Interviewer: A tryptophan sits in a long, proline-rich loop of our target, bacterial formate hydrogenlyase subunit 5, and a 68-residue minibinder lies against it.

The target sequence is: MTQNIVDKIKESLGDKIIEIKTPADRRVFFTVSADNLLKVIEILGNDFGFRHLSTITGIDTVKNFEILYHFAISQVSLTIRVIISRENPEIPSICRLIPGAVLYEREIQDLLGITVKNIPDPRPIVLPDDWPSGNYPLRKDWNYEPPEEKIPGEKK

The starting binder is: SAEQLARILKPLIKHIAALEEVGTKDDYRHTLKVIEYLEEYFKDEQEDEEVKELFKKIYSLLEEALNN

Predicted starting complex, target first:
């Protein structure tokens, strides 16, 4: 099952795949460039029926950011992995192809400070309204002190 | 608000799950720092039953990951 679908996707994506990892049985990662992201998502939807995005997660690897687009099918976890520059962290919105992705895209903007280009609704979603601007808690260089009105352990 | 805290904690649970496949122990340690900060930031919201369960799940996941 896993090998058959993986082989078919691999054939379809061709040279758009930079790297393949199978970290576990029934779990597969395809690394693609940001420039190819929309085309890859389009192929997955049109040719394989993968339109159900489970979530988007982002990871600060110190050198780069990695954006993971998680698709769940029955018994297979398929992740599209995109590596982007930490210094100019931009990635195109996939909402044209998967409208429900907007909330997940807003999450990575809030938590990592990644710019999702052409996102239909860029409003903050997860962080409190009084969270200091420019502070992204999932970045590994985040050394944030609490807001001046709340100090950990000092208020009753 | 408790609702706002739950709204932050749910994506963080998803983040922790993603780290099982691609993360290092440093990723888990950083996530723990974030969770501890949020616990203090929202210390007045700890009575909510959903918030309690979300923190319990998060700490269980992080403890398991860091003790491997």
């Amino acid at each position: 099952m896993t090998q058959n679908i993986v082989d078919k996707i691999k054939e379809s994506l061709g040279d758009k795949i930079i790297e393949i990892k199978t970290p576990a049985d029934r779990r597969v990662f395809f690394t693609v460039s940001a420039d190819n992201l929309l085309k890859v998502i389009e192929i997955l939807g049109n040719d394989f029926g993968f339109r159900h995005l489970s979530t988007i997660t982002g990871i600060d690897t110190v050198k780069n950011f990695e954006i993971l687009y998680h698709f769940a099918i029955s018994q297979v976890s398929l992740t599209i992995r995109v590596i982007i520059s930490r210094e100019n962290p931009e990635i195109p919105s996939i909402c044209r192809l998967i409208p429900g992705a907007v909330l997940y895209e807003r999450e990575i903007q809030d938590l990592l400070g990644i710019t999702v280009k052409n996102i239909p609704d860029p409003r903050p979603i997860v962080l409190p309204d009084d969270w200091p601007s420019g502070n992204y808690p999932l970045r590994k260089d985040w050394n944030y002190e609490p807001p001046e009105e709340k100090i950990p352990g000092e208020k009753k | 608000s408790a609702e706002q805290l739950a709204r932050i904690l749910k994506p963080l649970i998803k983040h922790i799950a993603a780290l099982e496949e691609v993360g290092t122990k440093d990723d888990y340690r950083h996530t723990l720092k974030v969770i501890e900060y949020l616990e203090e930031y929202f210390k007045d919201e700890q009575e909510d039953e959903e918030v309690k369960e979300l923190f319990k799940k998060i700490y269980s996941l992080l403890e398991e990951a860091l003790n491997n």

Designer: The binder's first helix crosses the target's strands, while its second follows the loop around that tryptophan, W131. Nothing here is measured in a lab; structures and outcomes alike are computed.

Interviewer: Is the binder worse with I8→F and H15→Y, both in its first helix?

Designer: No, it is predicted to bind better, and becomes the current lead. F8 keeps the target's V126 and P128 and adds L111, L127, W131 and P137. Y15 loses a hydrogen bond to the target's G58 backbone. Filling a nonpolar pocket may help, but the replacements arrive together.

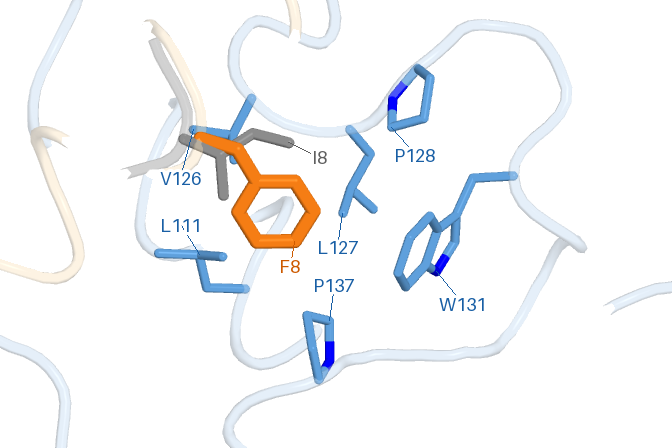
I8→F among the target's L111, V126 and W131, with the old side chain gray, the new orange and target residues blue. Each close-up shows one of several predicted models, with close polar atoms joined by dashes; the text goes by what most predictions agree on, which may be fewer bonds.

Interviewer: To decide what to keep, should we expect weaker binding from K33→R in the second helix?

Designer: No, about the same as the current lead, which stays. Either long, positive side chain rests against the target's Y144.

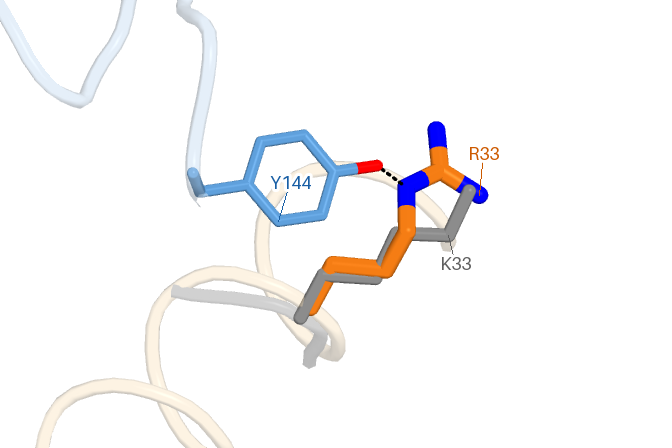
K33→R beside the target's Y144.

Interviewer: Assume F8→Y. Is binding predicted to drop?

Designer: Yes, sharply. Tyrosine touches the same target residues, so the contacts alone don't explain it. I infer that its hydroxyl is buried without a hydrogen-bond partner.

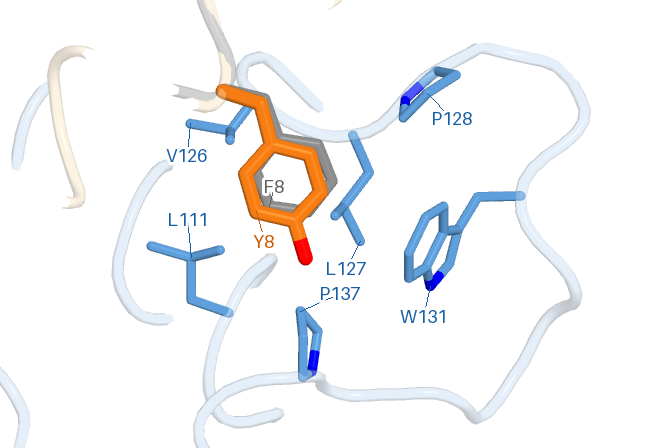
F8→Y among the target's L111, V126 and W131.

Interviewer: Is the binder worse with F8→Y, E21→I and K43→Q together?

Designer: Yes, far worse in the prediction. Y8 loses the target's L111, I21 cannot keep the salt bridge to its R27, and Q43 only grazes it. F8→Y is costly alone, so the others are hard to judge.

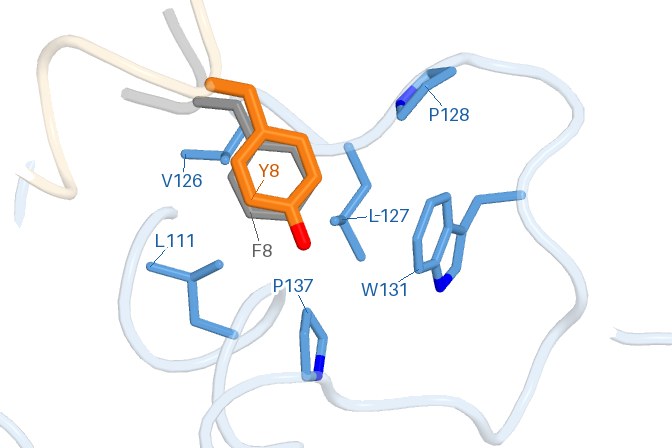
F8→Y near the target's V126, L127 and W131.

Interviewer: Should Y41→R, ending the second helix, with D44→Q in the following loop, bind worse?

Designer: No, it should roughly match the current lead, which stays. R41 trades ring contacts with the target's P128, W131 and P147, and a hydrogen bond to D130, for a D130 salt bridge that may compensate. Position 44 has little contact either way.

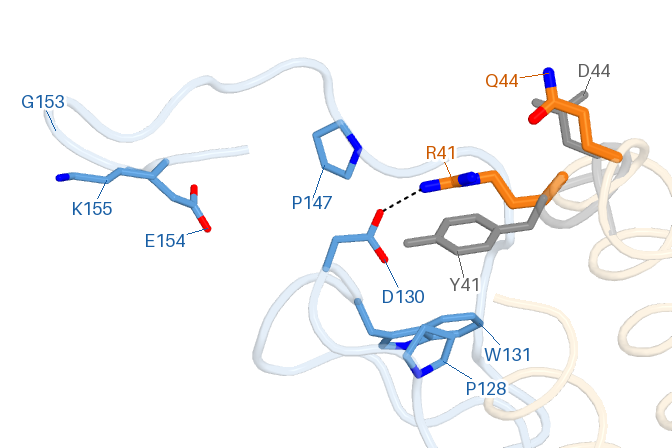
Y41→R and D44→Q with the target's D130, W131 and K155.

Interviewer: Suppose we introduce P11→V. Does predicted binding fall?

Designer: No, it rises, and this variant becomes the current lead. Both residues touch the target's E107, so no new contact explains it. Valine restores a backbone NH that proline lacks, perhaps steadying the first helix.

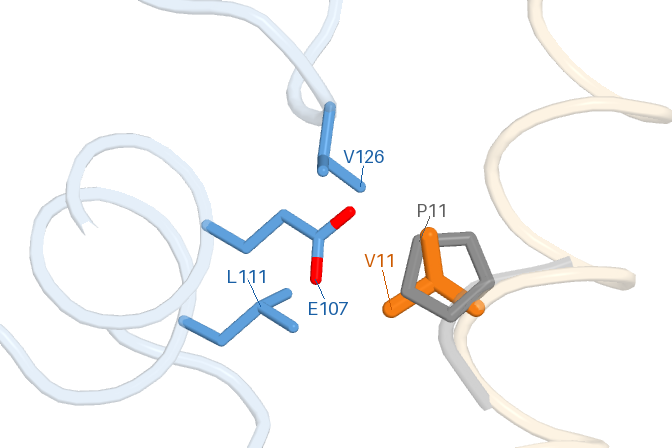
P11→V near the target's E107, L111 and V126.

Interviewer: Does K43→R, in the binder's loop, make it worse?

Designer: No, predicted binding is about the same, so we leave it out. Lysine brushes the target's E149 and arginine its P152, neither firmly.

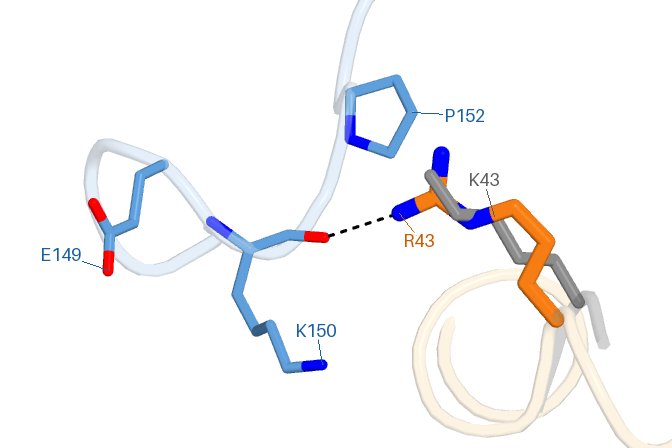
K43→R near the target's E149 and P152.

Interviewer: Should V34→A, midway along the second helix, bind worse than the current lead?

Designer: Yes, it is expected to be far worse. Valine nestles against the target's P137 and W142, which alanine hardly reaches, probably leaving a nonpolar gap.

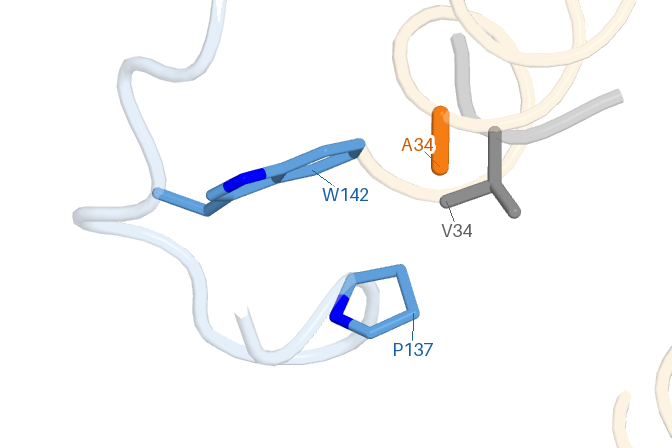
V34→A facing the target's P137 and W142.

Interviewer: Assume Q4→N, H30→V and Y37→F. Is a drop predicted?

Designer: Yes. The shorter N4 loses the hydrogen bond to the target's V126 backbone, and V30 loses those to the P137 and R139 backbone. F37 still meets the target's W131 and W142. I suspect the lost bonds, though no replacement is isolated.

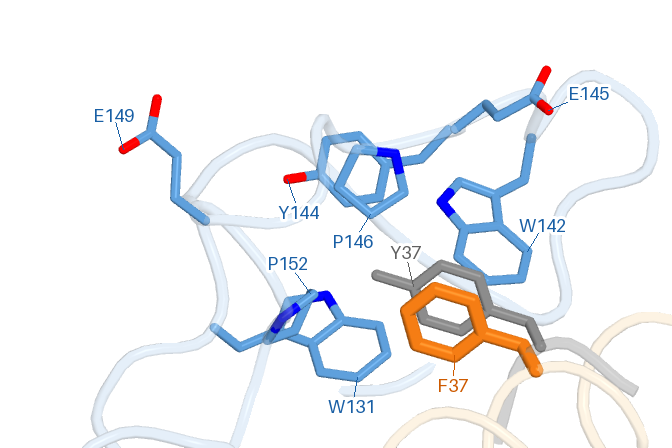
Y37→F beside the target's W131, W142 and Y144.

Interviewer: Is the binder worse after F8→Y with Y41→W?

Designer: Yes, predicted binding is far weaker. W41 reaches the target's P132 and P147 but loses the D130 hydrogen bond, while Y8 leaves the target's W131. The hydroxyl at 8 is again the likely burden.

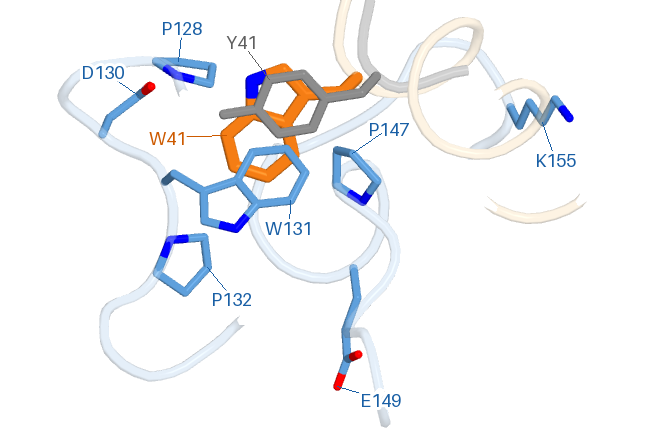
Y41→W by the target's D130, W131, P132 and P147.

Interviewer: For our selection, should Q4→Y, H30→E and Y37→W bind worse?

Designer: Yes, far worse, by the prediction. W37 gains hydrogen bonds to the target's Y144 and E145 backbone, but Y4 and E30 lose their backbone bonds, and E30 only skims the target's K140. Gains at one position need not offset losses elsewhere.

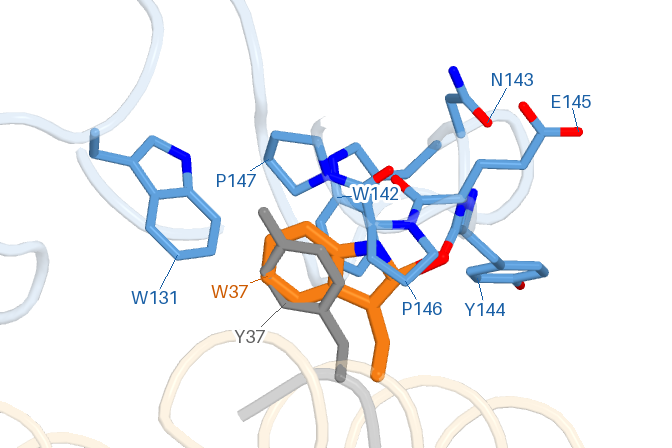
Y37→W along the target's W142, Y144 and E145.

Interviewer: Take R7→Y, F8→T and E21→D. Does predicted binding decline?

Designer: No, it stays level, and the current lead stands. T8 gives up the pocket but hydrogen-bonds to the target's V126 backbone. Y7 swaps a bond to the target's I125 backbone for one to E107, and D21 keeps the R27 salt bridge. The new polar contacts may make up for the ring.

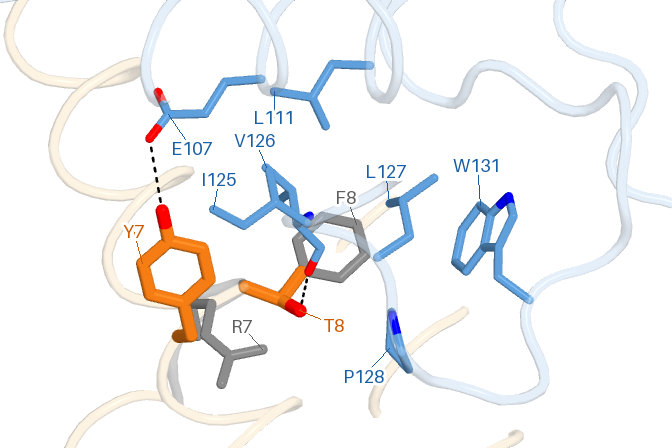
F8→T and R7→Y near the target's E107, I125 and V126.

Interviewer: Does Y41→F alone make a worse binder?

Designer: No, predicted binding is about the same, and the current lead is unchanged. The ring still lies against the target's P128 and W131, so the lost hydrogen bond to D130 seems dispensable.

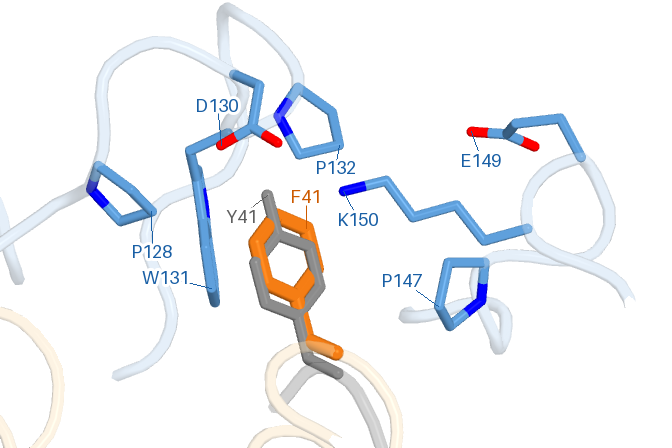
Y41→F beside the target's P128, D130 and W131.

Interviewer: Should we expect F8→A, E21→R and V34→I to bind worse?

Designer: Yes, much worse. A8 retains only the target's V126. R21 bonds to the target's H70 but puts positive charge beside R27, ending the salt bridge, and I34 adds the target's L138. An emptied pocket and charge repulsion are both plausible causes.

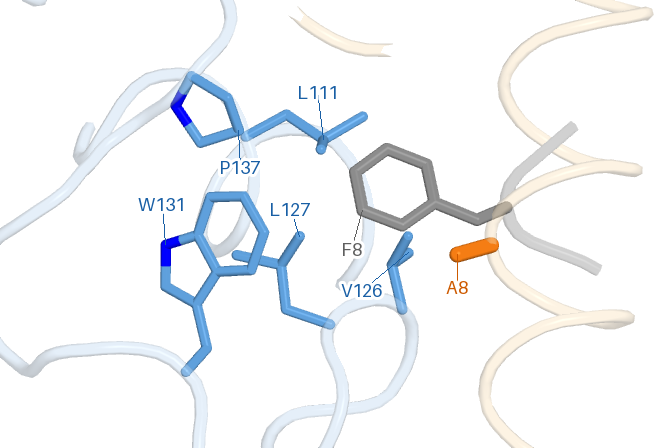
F8→A facing the target's L111, V126 and W131.

Interviewer: Assume K14→R and A18→V in the first helix, plus Y41→F. Is binding predicted to drop?

Designer: No, it is predicted to rise, and all three enter the current lead. R14 keeps the salt bridge to the target's E107, hydrogen-bonds to T55 and touches Y104. V18 adds the target's H70 to T57. Since Y41→F alone is neutral, the gain probably comes from 14, 18 or both.

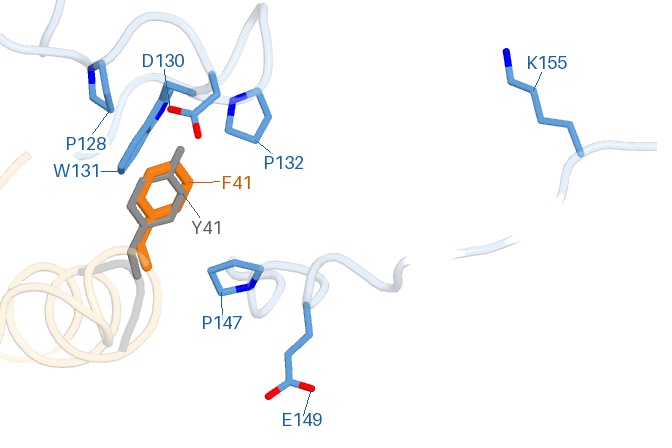
Y41→F with the target's P128, D130 and W131.

Interviewer: Is the binder worse after R7→K?

Designer: No, it is modelled as about the same, and R7 stays. Lysine still touches the target's I125 without the backbone hydrogen bond, which apparently matters little.

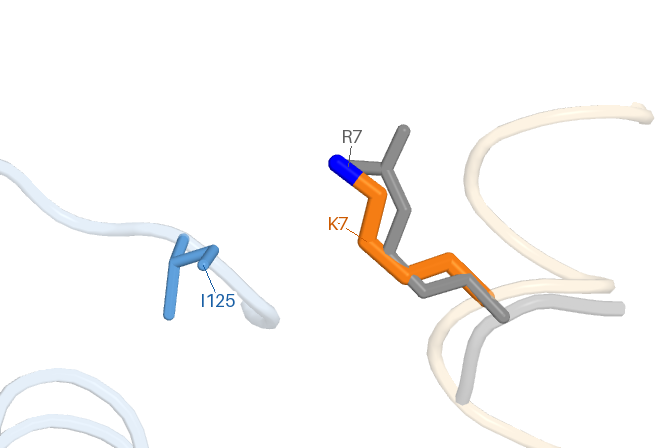
R7→K next to the target's I125.

Interviewer: Should R14→I, V18→L and E21→A bind worse than the current lead?

Designer: Yes, they are predicted to be far worse. L18 keeps the target's T57 and H70, but I14 loses steady contact and A21 scarcely reaches the target's R27. Losing both salt bridges is the likeliest cause, though they aren't separated.

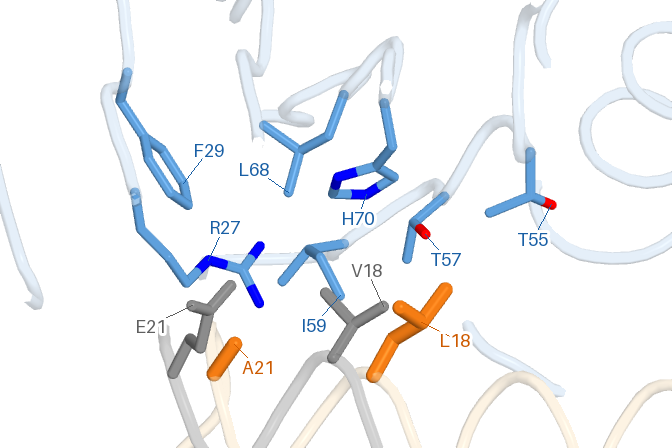
V18→L and E21→A near the target's R27, F29, T57 and H70.

Interviewer: Suppose K43→R and D44→E in the loop, with Y59→F in the third helix. Does predicted binding drop?

Designer: No, it holds level, so the current lead remains. None of these positions has a lasting target contact before or after.

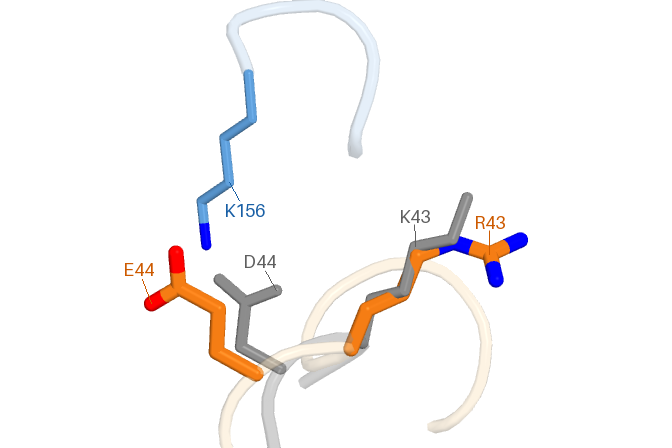
K43→R and D44→E with the target's K156.

Interviewer: Which design is best overall?

Designer: The one carrying I8→F, P11→V, K14→R, H15→Y, A18→V and Y41→F. It is predicted to bind far better than the start, with a confidently modelled interface.

Its sequence is: SAEQLARFLKVLIRYIAVLEEVGTKDDYRHTLKVIEYLEEFFKDEQEDEEVKELFKKIYSLLEEALNN

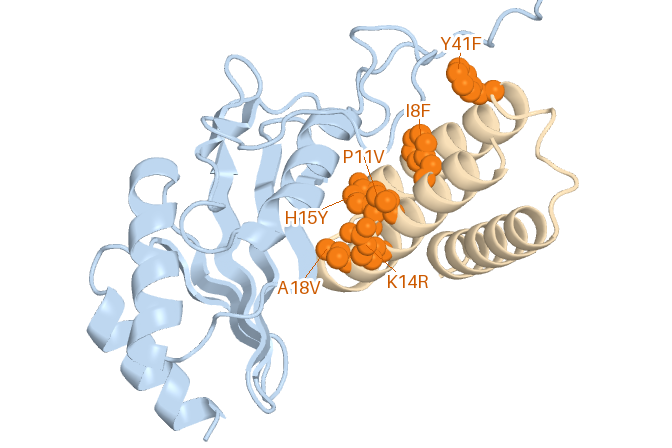
The final complex, with the target pale blue, the binder pale orange and side chains that differ from the start as orange spheres.

Interviewer: What does this target want from a binder?

Designer: The predictions favor phenylalanine at binder position 8, against the target's L111, V126 and W131, although threonine holds level alongside other replacements. They favor valine over proline at 11, and valine over alanine at 34, against the target's P137 and W142. The best design pairs arginine at 14 with the target's E107 and an acid at 21 with its R27, with Y15 and V18 against its T57.

On evidence from combined replacements, they also favor keeping the binder's Q4 and H30, which bond to the target's backbone. An aromatic ring at 37 lies against the target's tryptophans, while 7, 33, 41, 43 and 44 show some tolerance. The clearest things to avoid are tyrosine at 8 and alanine at 34, followed less certainly by alanine at 8 and the loss of the salt bridges at 14 and 21.